# Side-chain substitutions in a minibinder against TsaE

The target is TsaE, a tRNA threonylcarbamoyladenosine biosynthesis protein from unclassified Candidatus Arthromitus.

Target sequence: MKDILKINNINETINIGKLIGKNLNKSITIALDGDIGCGKTQLTKGIALGLNIKDNITSPTFNLINEYYDGTLPLYHFDVYRLNSIDELFLIGFDDYIKSDGVRIIEWASNVKEALPLDTNFINIFKLPSNNNERIIEFNFNNEYEDILTKILNDFKKEI

The site combines hydrophobic strand residues (target I4, F126 and I136), charged neighbours (target K2, K6 and E138) and a loop carrying target L128 and P129.

Starting 70-residue minibinder: LSLEDKIYYYLFKAYLNNPNASKDDIIDMAIAKMKDDGSADYEDIEKFKSERPDELKQMLDNVIDFYPNQ

In silico complex, binder last:
């Protein structure tokens, strides 16, 4: 299922993230891409809020992964922006995280495209040159998650 | 989505997938992708290209300036 959504400000990025986290009831891998400052970490903060995670979410740009266990599902937050080789990802046990129950969010996932599971769902965030607050979010979810995505998008449209 | 927002989205997709293509080719790829997606705005973009080609190229230049390392 592919769909696109207009985002008018940072609060809407956080709100779509909350709706994602609130509606997740099973394990999922989300590849999250977009340029610096597009809102990847803010979307992740939203997802964590929807999962009822109480900890502060920070991007693990230098340590590759942060883990959060205090919500409704575990959250594994990866940032592979500075990855020098795919071997570094496997050295931290990426295969084990993929097999684990929980939500895996991988910022800059295009850097590790070949390591992504076949059931990976994609979110891309595009900045609009005409307005620095506006974004377009592209969703590309596999068939297993289409009902979840449809509910998320419908609920978001009701709030705006 | 406004027409301008949709033009930028398709220009982004075409540029990111084909960063070394000519600007004219990137514009043509963006319009082709919009047609393949069945967008109701396909006719509006063709009209935009025919009537305001320099503005469309400027929009592509704005995309390239946002993603210079592709």
């Amino acid at each position: 299922m592919k769909d696109i959504l207009k985002i008018n400000n940072i609060n809407e990025t956080i709100n779509i993230g909350k709706l994602i986290g609130k509606n997740l009831n099973k394990s999922i891998t989300i590849a999250l891409d977009g340029d610096i400052g597009c809102g990847k970490t803010q979307l992740t903060k939203g997802i964590a809020l929807g999962l009822n995670i109480k900890d502060n979410i920070t991007s693990p740009t230098f340590n590759l992964i942060n883990e959060y266990y205090d919500g409704t599902l575990p959250l594994y937050h990866f940032d592979v922006y500075r990855l020098n080789s795919i071997d570094e990802l496997f050295l931290i046990g990426f295969d084990d995280y993929i097999k684990s129950d929980g939500v895996r969010i991988i910022e800059w996932a295009s850097n590790v495209k070949e390591a992504l599971p076949l059931d990976t769902n994609f979110i891309n965030i595009f900045k609009l040159p005409s307005n620095n607050n506006e974004r377009i979010i592209e969703f590309n979810f596999n068939n297993e998650y289409e009902d979840i995505l449809t509910k998320i998008l419908n609920d978001f449209k009701k709030e705006i | 989505l406004s027409l301008e927002d949709k033009i930028y989205y398709y220009l982004f997709k075409a540029y990111l997938n084909n960063p070394n293509a000519s600007k004219d080719d990137i514009i043509d790829m963006a319009i082709a992708k919009m047609k393949d997606d069945g967008s109701a705005d396909y006719e509006d973009i063709e009209k935009f290209k025919s009537e305001r080609p320099d503005e469309l190229k400027q929009m592509l230049d704005n995309v390239i300036d946002f993603y210079p390392n592709q």

All structures and all effects on binding are computed, not measured. Each trial is compared with the incumbent, the best design so far. Residues belong to the binder unless marked as the target's.

## Trial 1

Q: Does L1F+K13H+L16V reduce the binder's predicted affinity?

A: Yes, it reduces it, and no reliable pose emerges. In the incumbent, L1 rests on target I4 and K6. On helix 1, K13 and L16 meet target F126, and K13 forms a salt bridge with target E138. Mostly neutral histidine probably forfeits that bridge, while valine has less reach than leucine.

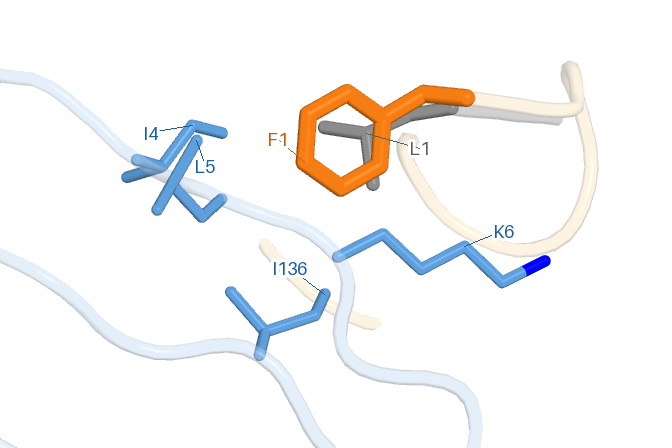
L1F beside target I4, K6 and I136, with the old side chain gray, the new one orange and target residues blue. Only one of the repeated predictions is pictured each time, with dashes for its possible hydrogen bonds; the text follows the consensus of the predictions, so the two can differ.

## Trial 2

Q: In the computational model, does D5Q+Y9R+K13N tighten or loosen the complex?

A: It loosens the complex, leaving the binder's placement uncertain. Neutral amides cannot reproduce the salt bridges from D5 to target K6 and from K13 to target E138. Arginine may also be too polar for target I4, F126 and I136, which Y9 covers from helix 1.

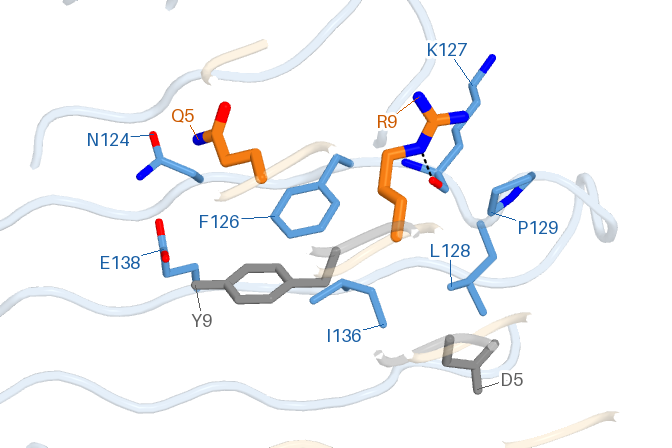
Y9R and D5Q with target F126, I136 and E138.

## Trial 3

Q: Is Y8D+F66V expected to let the binder engage the target more strongly?

A: No, less strongly. The incumbent's Y8 (helix 1) and F66 (helix 4) both lie against target L128 and P129. Removing both rings may leave that loop poorly covered, though there is no dependable pose to confirm it.

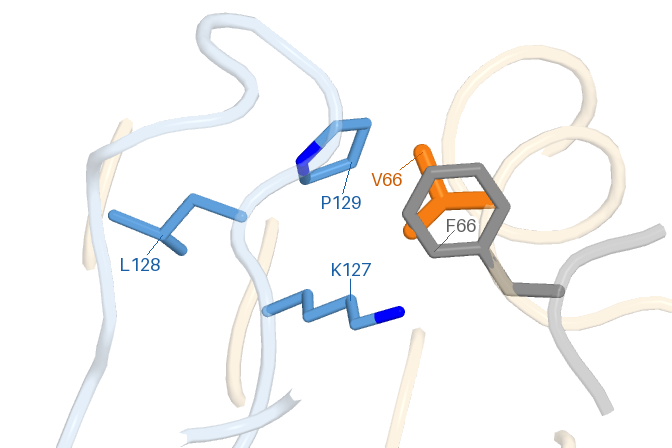
F66V with target K127, L128 and P129.

## Trial 4

Q: Does predicted binding survive L1M+F12I intact?

A: Yes, and it improves greatly, making this variant the incumbent. Flexible M1 keeps target I4 and K6 and also reaches target I136. On helix 1, I12 retains target F126 but gives up target K127 and P129, while N62 and Y67 lose their packing on target P129 and D35, respectively. A better hydrophobic fit on the strands may outweigh these losses, but neither substitution is tested alone.

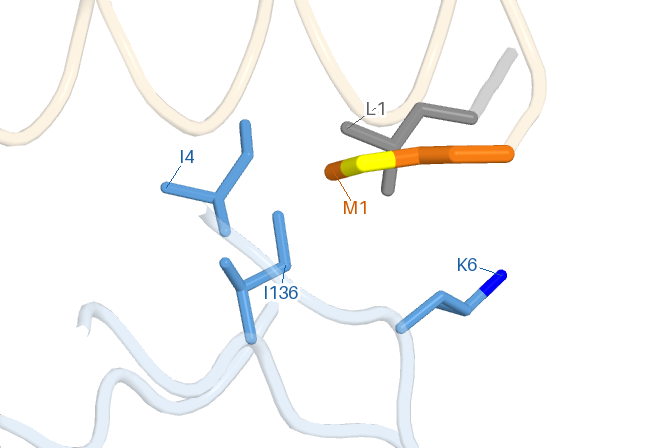
L1M with target I4, K6 and I136.

## Trial 5

Q: Is Y8D+F66I predicted to be affinity-enhancing, affinity-reducing or neutral?

A: Affinity-enhancing, and both substitutions carry forward. D8 still meets target L128 and P129, I66 holds target K127 through P129, and N62 on helix 4 regains target P129. Y8D also appears in the less favorable trial 3, so the difference may lie in isoleucine's extra carbon over valine, or in the new background.

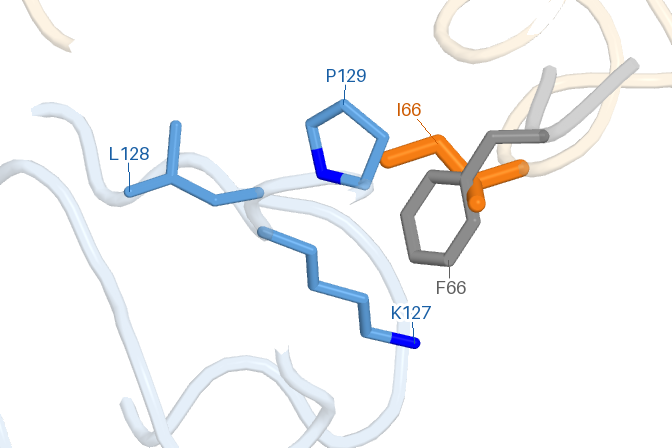
F66I with target K127, L128 and P129.

## Trial 6

Q: Does D5W+D8I reduce the computed affinity?

A: Yes, sharply, and the binder cannot be placed with confidence. Tryptophan removes the charge that pairs D5 with target K6, a plausible cause. Any effect of isoleucine beside target L128 and P129 cannot be separated out.

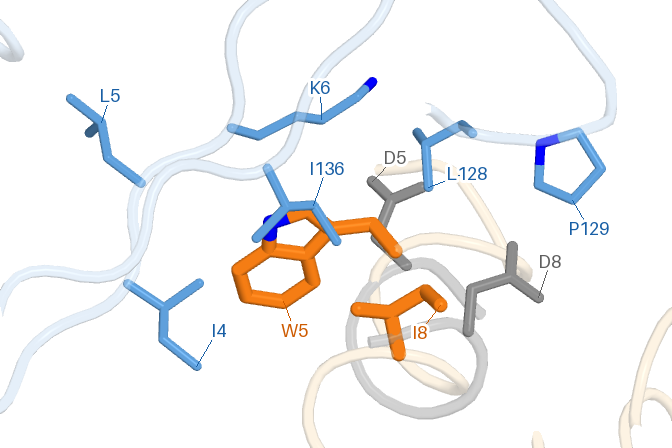
D5W and D8I with target K6, L128 and P129.

## Trial 7

Q: Does D5S+Y9F+N62H tighten or loosen the modelled complex?

A: It loosens it considerably. S5 only grazes target K6, losing the salt bridge. F9 keeps tyrosine's packing but lacks the hydroxyl that bonds to target E138. H62 stays on target P129, while D37 loses its salt bridge to target K2. Packing apparently cannot compensate for these polar links.

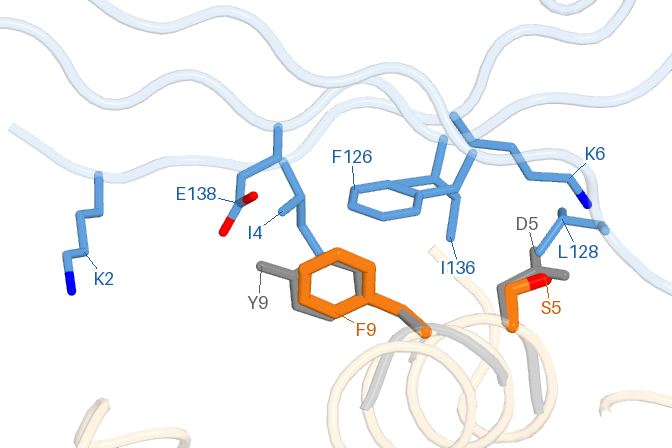
Y9F and D5S with target K6, F126 and E138.

## Trial 8

Q: In the model, will M1Y+D8Y+I66Y let the binder engage more strongly?

A: No, far less strongly. Y1 gains a hydrogen bond to the backbone of target I4 but loses target I136. Y8 adds target S130, Y66 loses target L128, and N62 leaves target P129. K13 also comes near the like-charged target K2. The lost hydrophobic contacts may matter more than the additions.

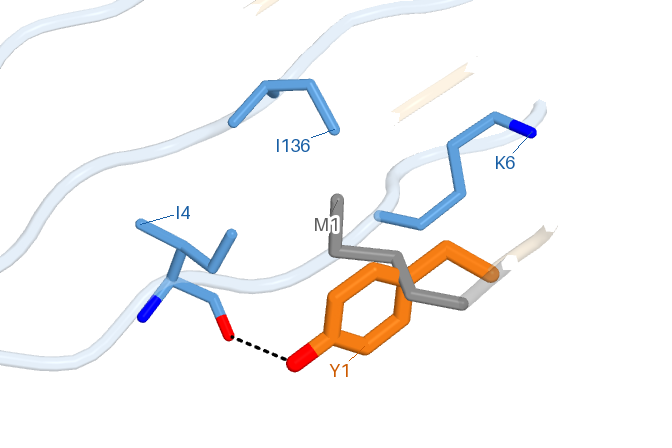
M1Y with target I4, K6 and I136.

## Trial 9

Q: Does modelled binding survive Y9V+I12E intact?

A: No, it weakens severely, with no trustworthy pose. Valine cannot make Y9's hydrogen bond to target E138 and probably covers less of the strands. Glutamate brings a charge to where I12 meets the nonpolar ring of target F126.

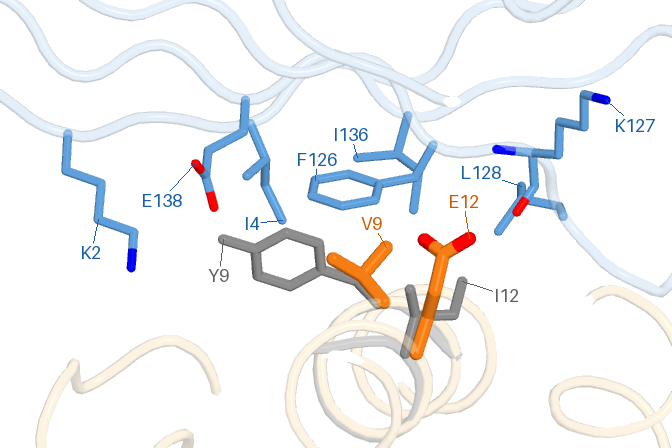
Y9V and I12E laid onto the incumbent's pose, with target I4, F126 and E138.

## Trial 10

Q: Is Y9K+V63M computed to enhance affinity, reduce it or be neutral?

A: It is strongly affinity-reducing, and the pose is unresolved. Lysine could in principle pair with target E138, but lacks tyrosine's broad ring for the hydrophobic patch. V63 on helix 4 only brushes target P129, so its contacts say little about methionine's role.

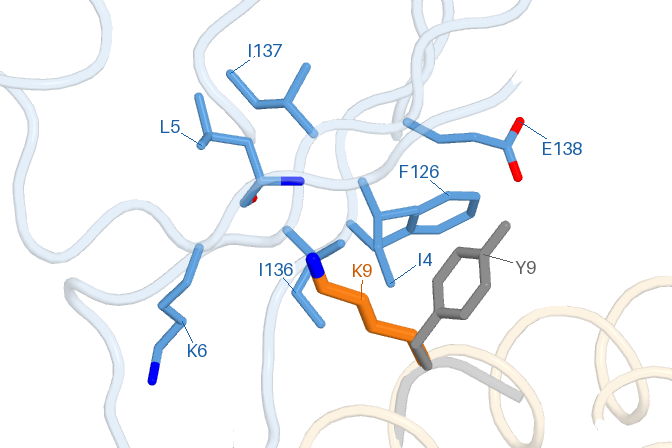
Y9K overlaid on the incumbent's pose, with target I4, F126, I136 and E138.

## Trial 11

Q: Does K33D+V63Y reduce the expected affinity?

A: Yes, greatly, and no convincing pose remains. K33 on helix 2 sits near target K2, so reversing its charge looks helpful, and the contacts do not explain the result. Bulky tyrosine might crowd target P129 or disturb the binder's own fold.

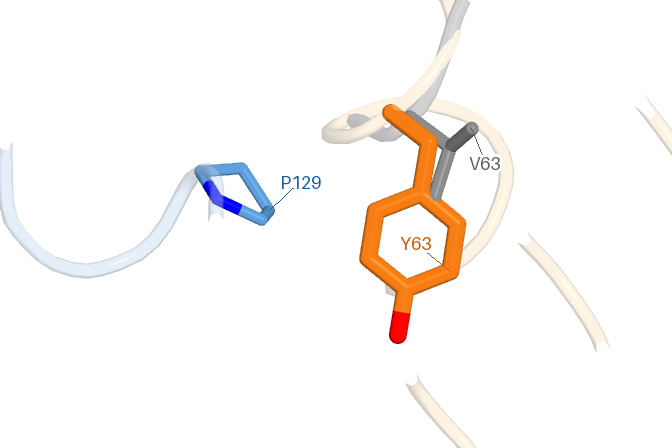
V63Y with target P129.

## Trial 12

Q: Does M1Y+N62I+Y67I tighten or loosen the predicted complex?

A: It loosens it markedly, leaving the arrangement in doubt. The incumbent's loop residue Y67 hydrogen-bonds to the backbone of target K127, which an isoleucine side chain cannot do. Y1 may again miss target I136, and the effect of I62 near target P129 is unknown.

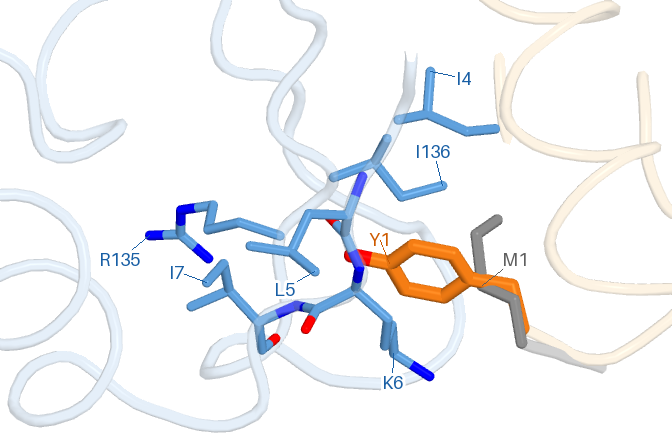
M1Y laid onto the incumbent's pose, with target I4, K6 and I136.

## Trial 13

Q: Is D5Y+L16V+I66L predicted to make the binder engage more strongly?

A: No, much less strongly. Y5 lies against target K6, L128 and E134 and hydrogen-bonds to the last, but the salt bridge is gone. Shorter V16 loses target F126, whereas L66 keeps isoleucine's partners. The losses at positions 5 and 16 are the likelier causes.

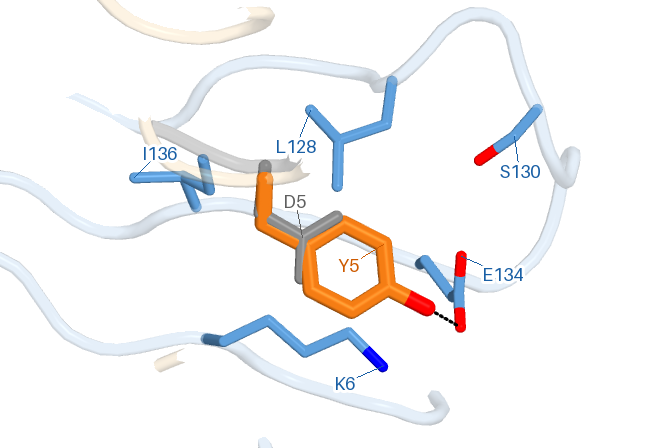
D5Y with target K6, L128 and E134.

## Trial 14

Q: Does computed binding survive K6L+D8Y+I66R intact?

A: Yes, and it improves, so all three enter the incumbent. On helix 1, L6 lightly touches target I4, where the binder's lysine had no stable contact. Y8 keeps target L128 and P129. R66 lies along target K127 and P129 and hydrogen-bonds to the backbone of target L128. That bond may help offset the like charges now close together: R66 with target K127 and R135, and K13 with target K2.

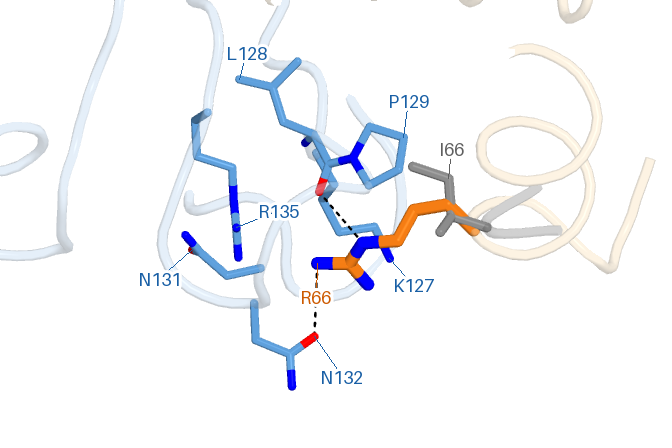
I66R with target K127, L128, P129 and R135.

## Trial 15

Q: Does the model class Y8I+I12W as affinity-enhancing, affinity-reducing or neutral?

A: Affinity-reducing, by a wide margin. I8, W12 and Y67 all touch target F126, but Y9 and L16 lose it. The large indole may displace its neighbours from this shared ring.

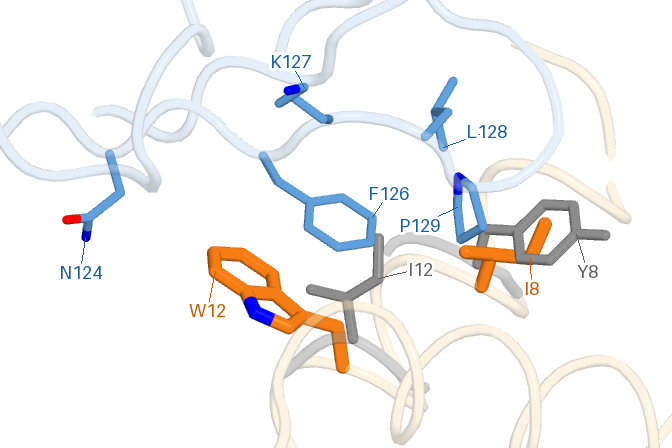
Y8I and I12W with target F126, L128 and P129.

## Trial 16

Q: Does Y8V+R66T+Y67W reduce predicted affinity?

A: Yes, substantially. V8 preserves the loop contacts, but short T66 only skims target K127 and P129, and W67 trades packing on target D35 for target K127. The hydrogen bonds from R66 and Y67 to the target backbone both vanish, probably contributing to the decline.

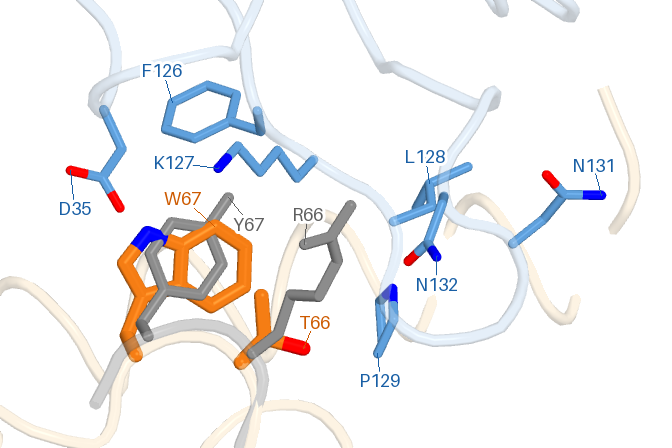
R66T and Y67W with target D35, K127, L128 and P129.

## Trial 17

Q: Will Y9S+I12M+N62V strengthen the modelled engagement?

A: No, it becomes far weaker, without a credible pose. Serine has a hydroxyl but is probably too short to span target I4, F126, I136 and E138 as Y9 does. The changes facing target F126 (M12) and P129 (V62) may also contribute.

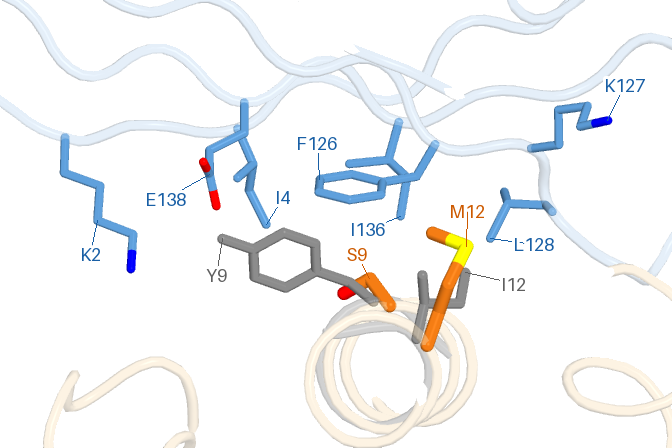
Y9S and I12M overlaid on the incumbent's pose, with target F126, I136 and E138.

## Trial 18

Q: Is binding predicted to survive D5M+Y9W+N62Y intact?

A: No, it weakens greatly, and the binder's position is unclear. Methionine cannot form a salt bridge with target K6. Tryptophan is aromatic but lacks the hydroxyl directed at target E138, and Y62 may add too much bulk beside target P129.

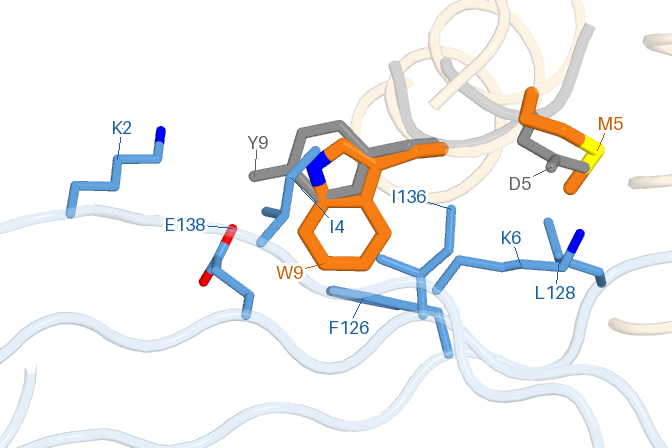
Y9W and D5M laid onto the incumbent's pose, with target K6, F126 and E138.

## What the target wants from a binder

The best design overall comes from trial 14. It differs from the start by L1M+K6L+F12I+F66R, ranks far above it and has a confidently predicted interface.

Final sequence: MSLEDLIYYYLIKAYLNNPNASKDDIIDMAIAKMKDDGSADYEDIEKFKSERPDELKQMLDNVIDRYPNQ

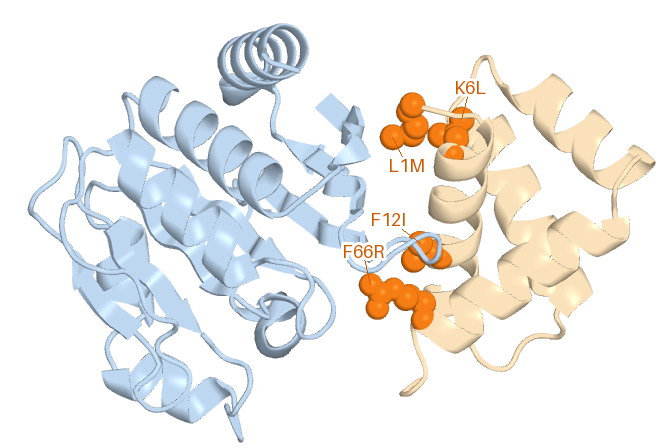
The final complex, with the target pale blue, the binder pale orange and side chains that differ from the start as orange spheres.

Because substitutions always come in groups, preferences at single positions are inferences. On the strands, the predictions favor flexible methionine at position 1, reaching target I136, and medium-sized aliphatic I12 and L16 against target F126. Tyrosine at position 9 supplies both a ring for the hydrophobic patch and a hydroxyl for target E138. Around these, D5, K13 and D37 pair with the opposite charges of target K6, E138 and K2, respectively.

Along target K127 to P129, the predictions favor packing by N62 and hydrogen bonds from R66 and Y67 to the target backbone. This region allows some variety: improved designs carry tyrosine or aspartate at position 8, and phenylalanine, isoleucine or arginine at 66.

The predictions argue against replacing Y9, neutralizing D5 or K13, shortening L16, placing an aromatic ring at position 1, putting tryptophan or glutamate at 12, or enlarging V63.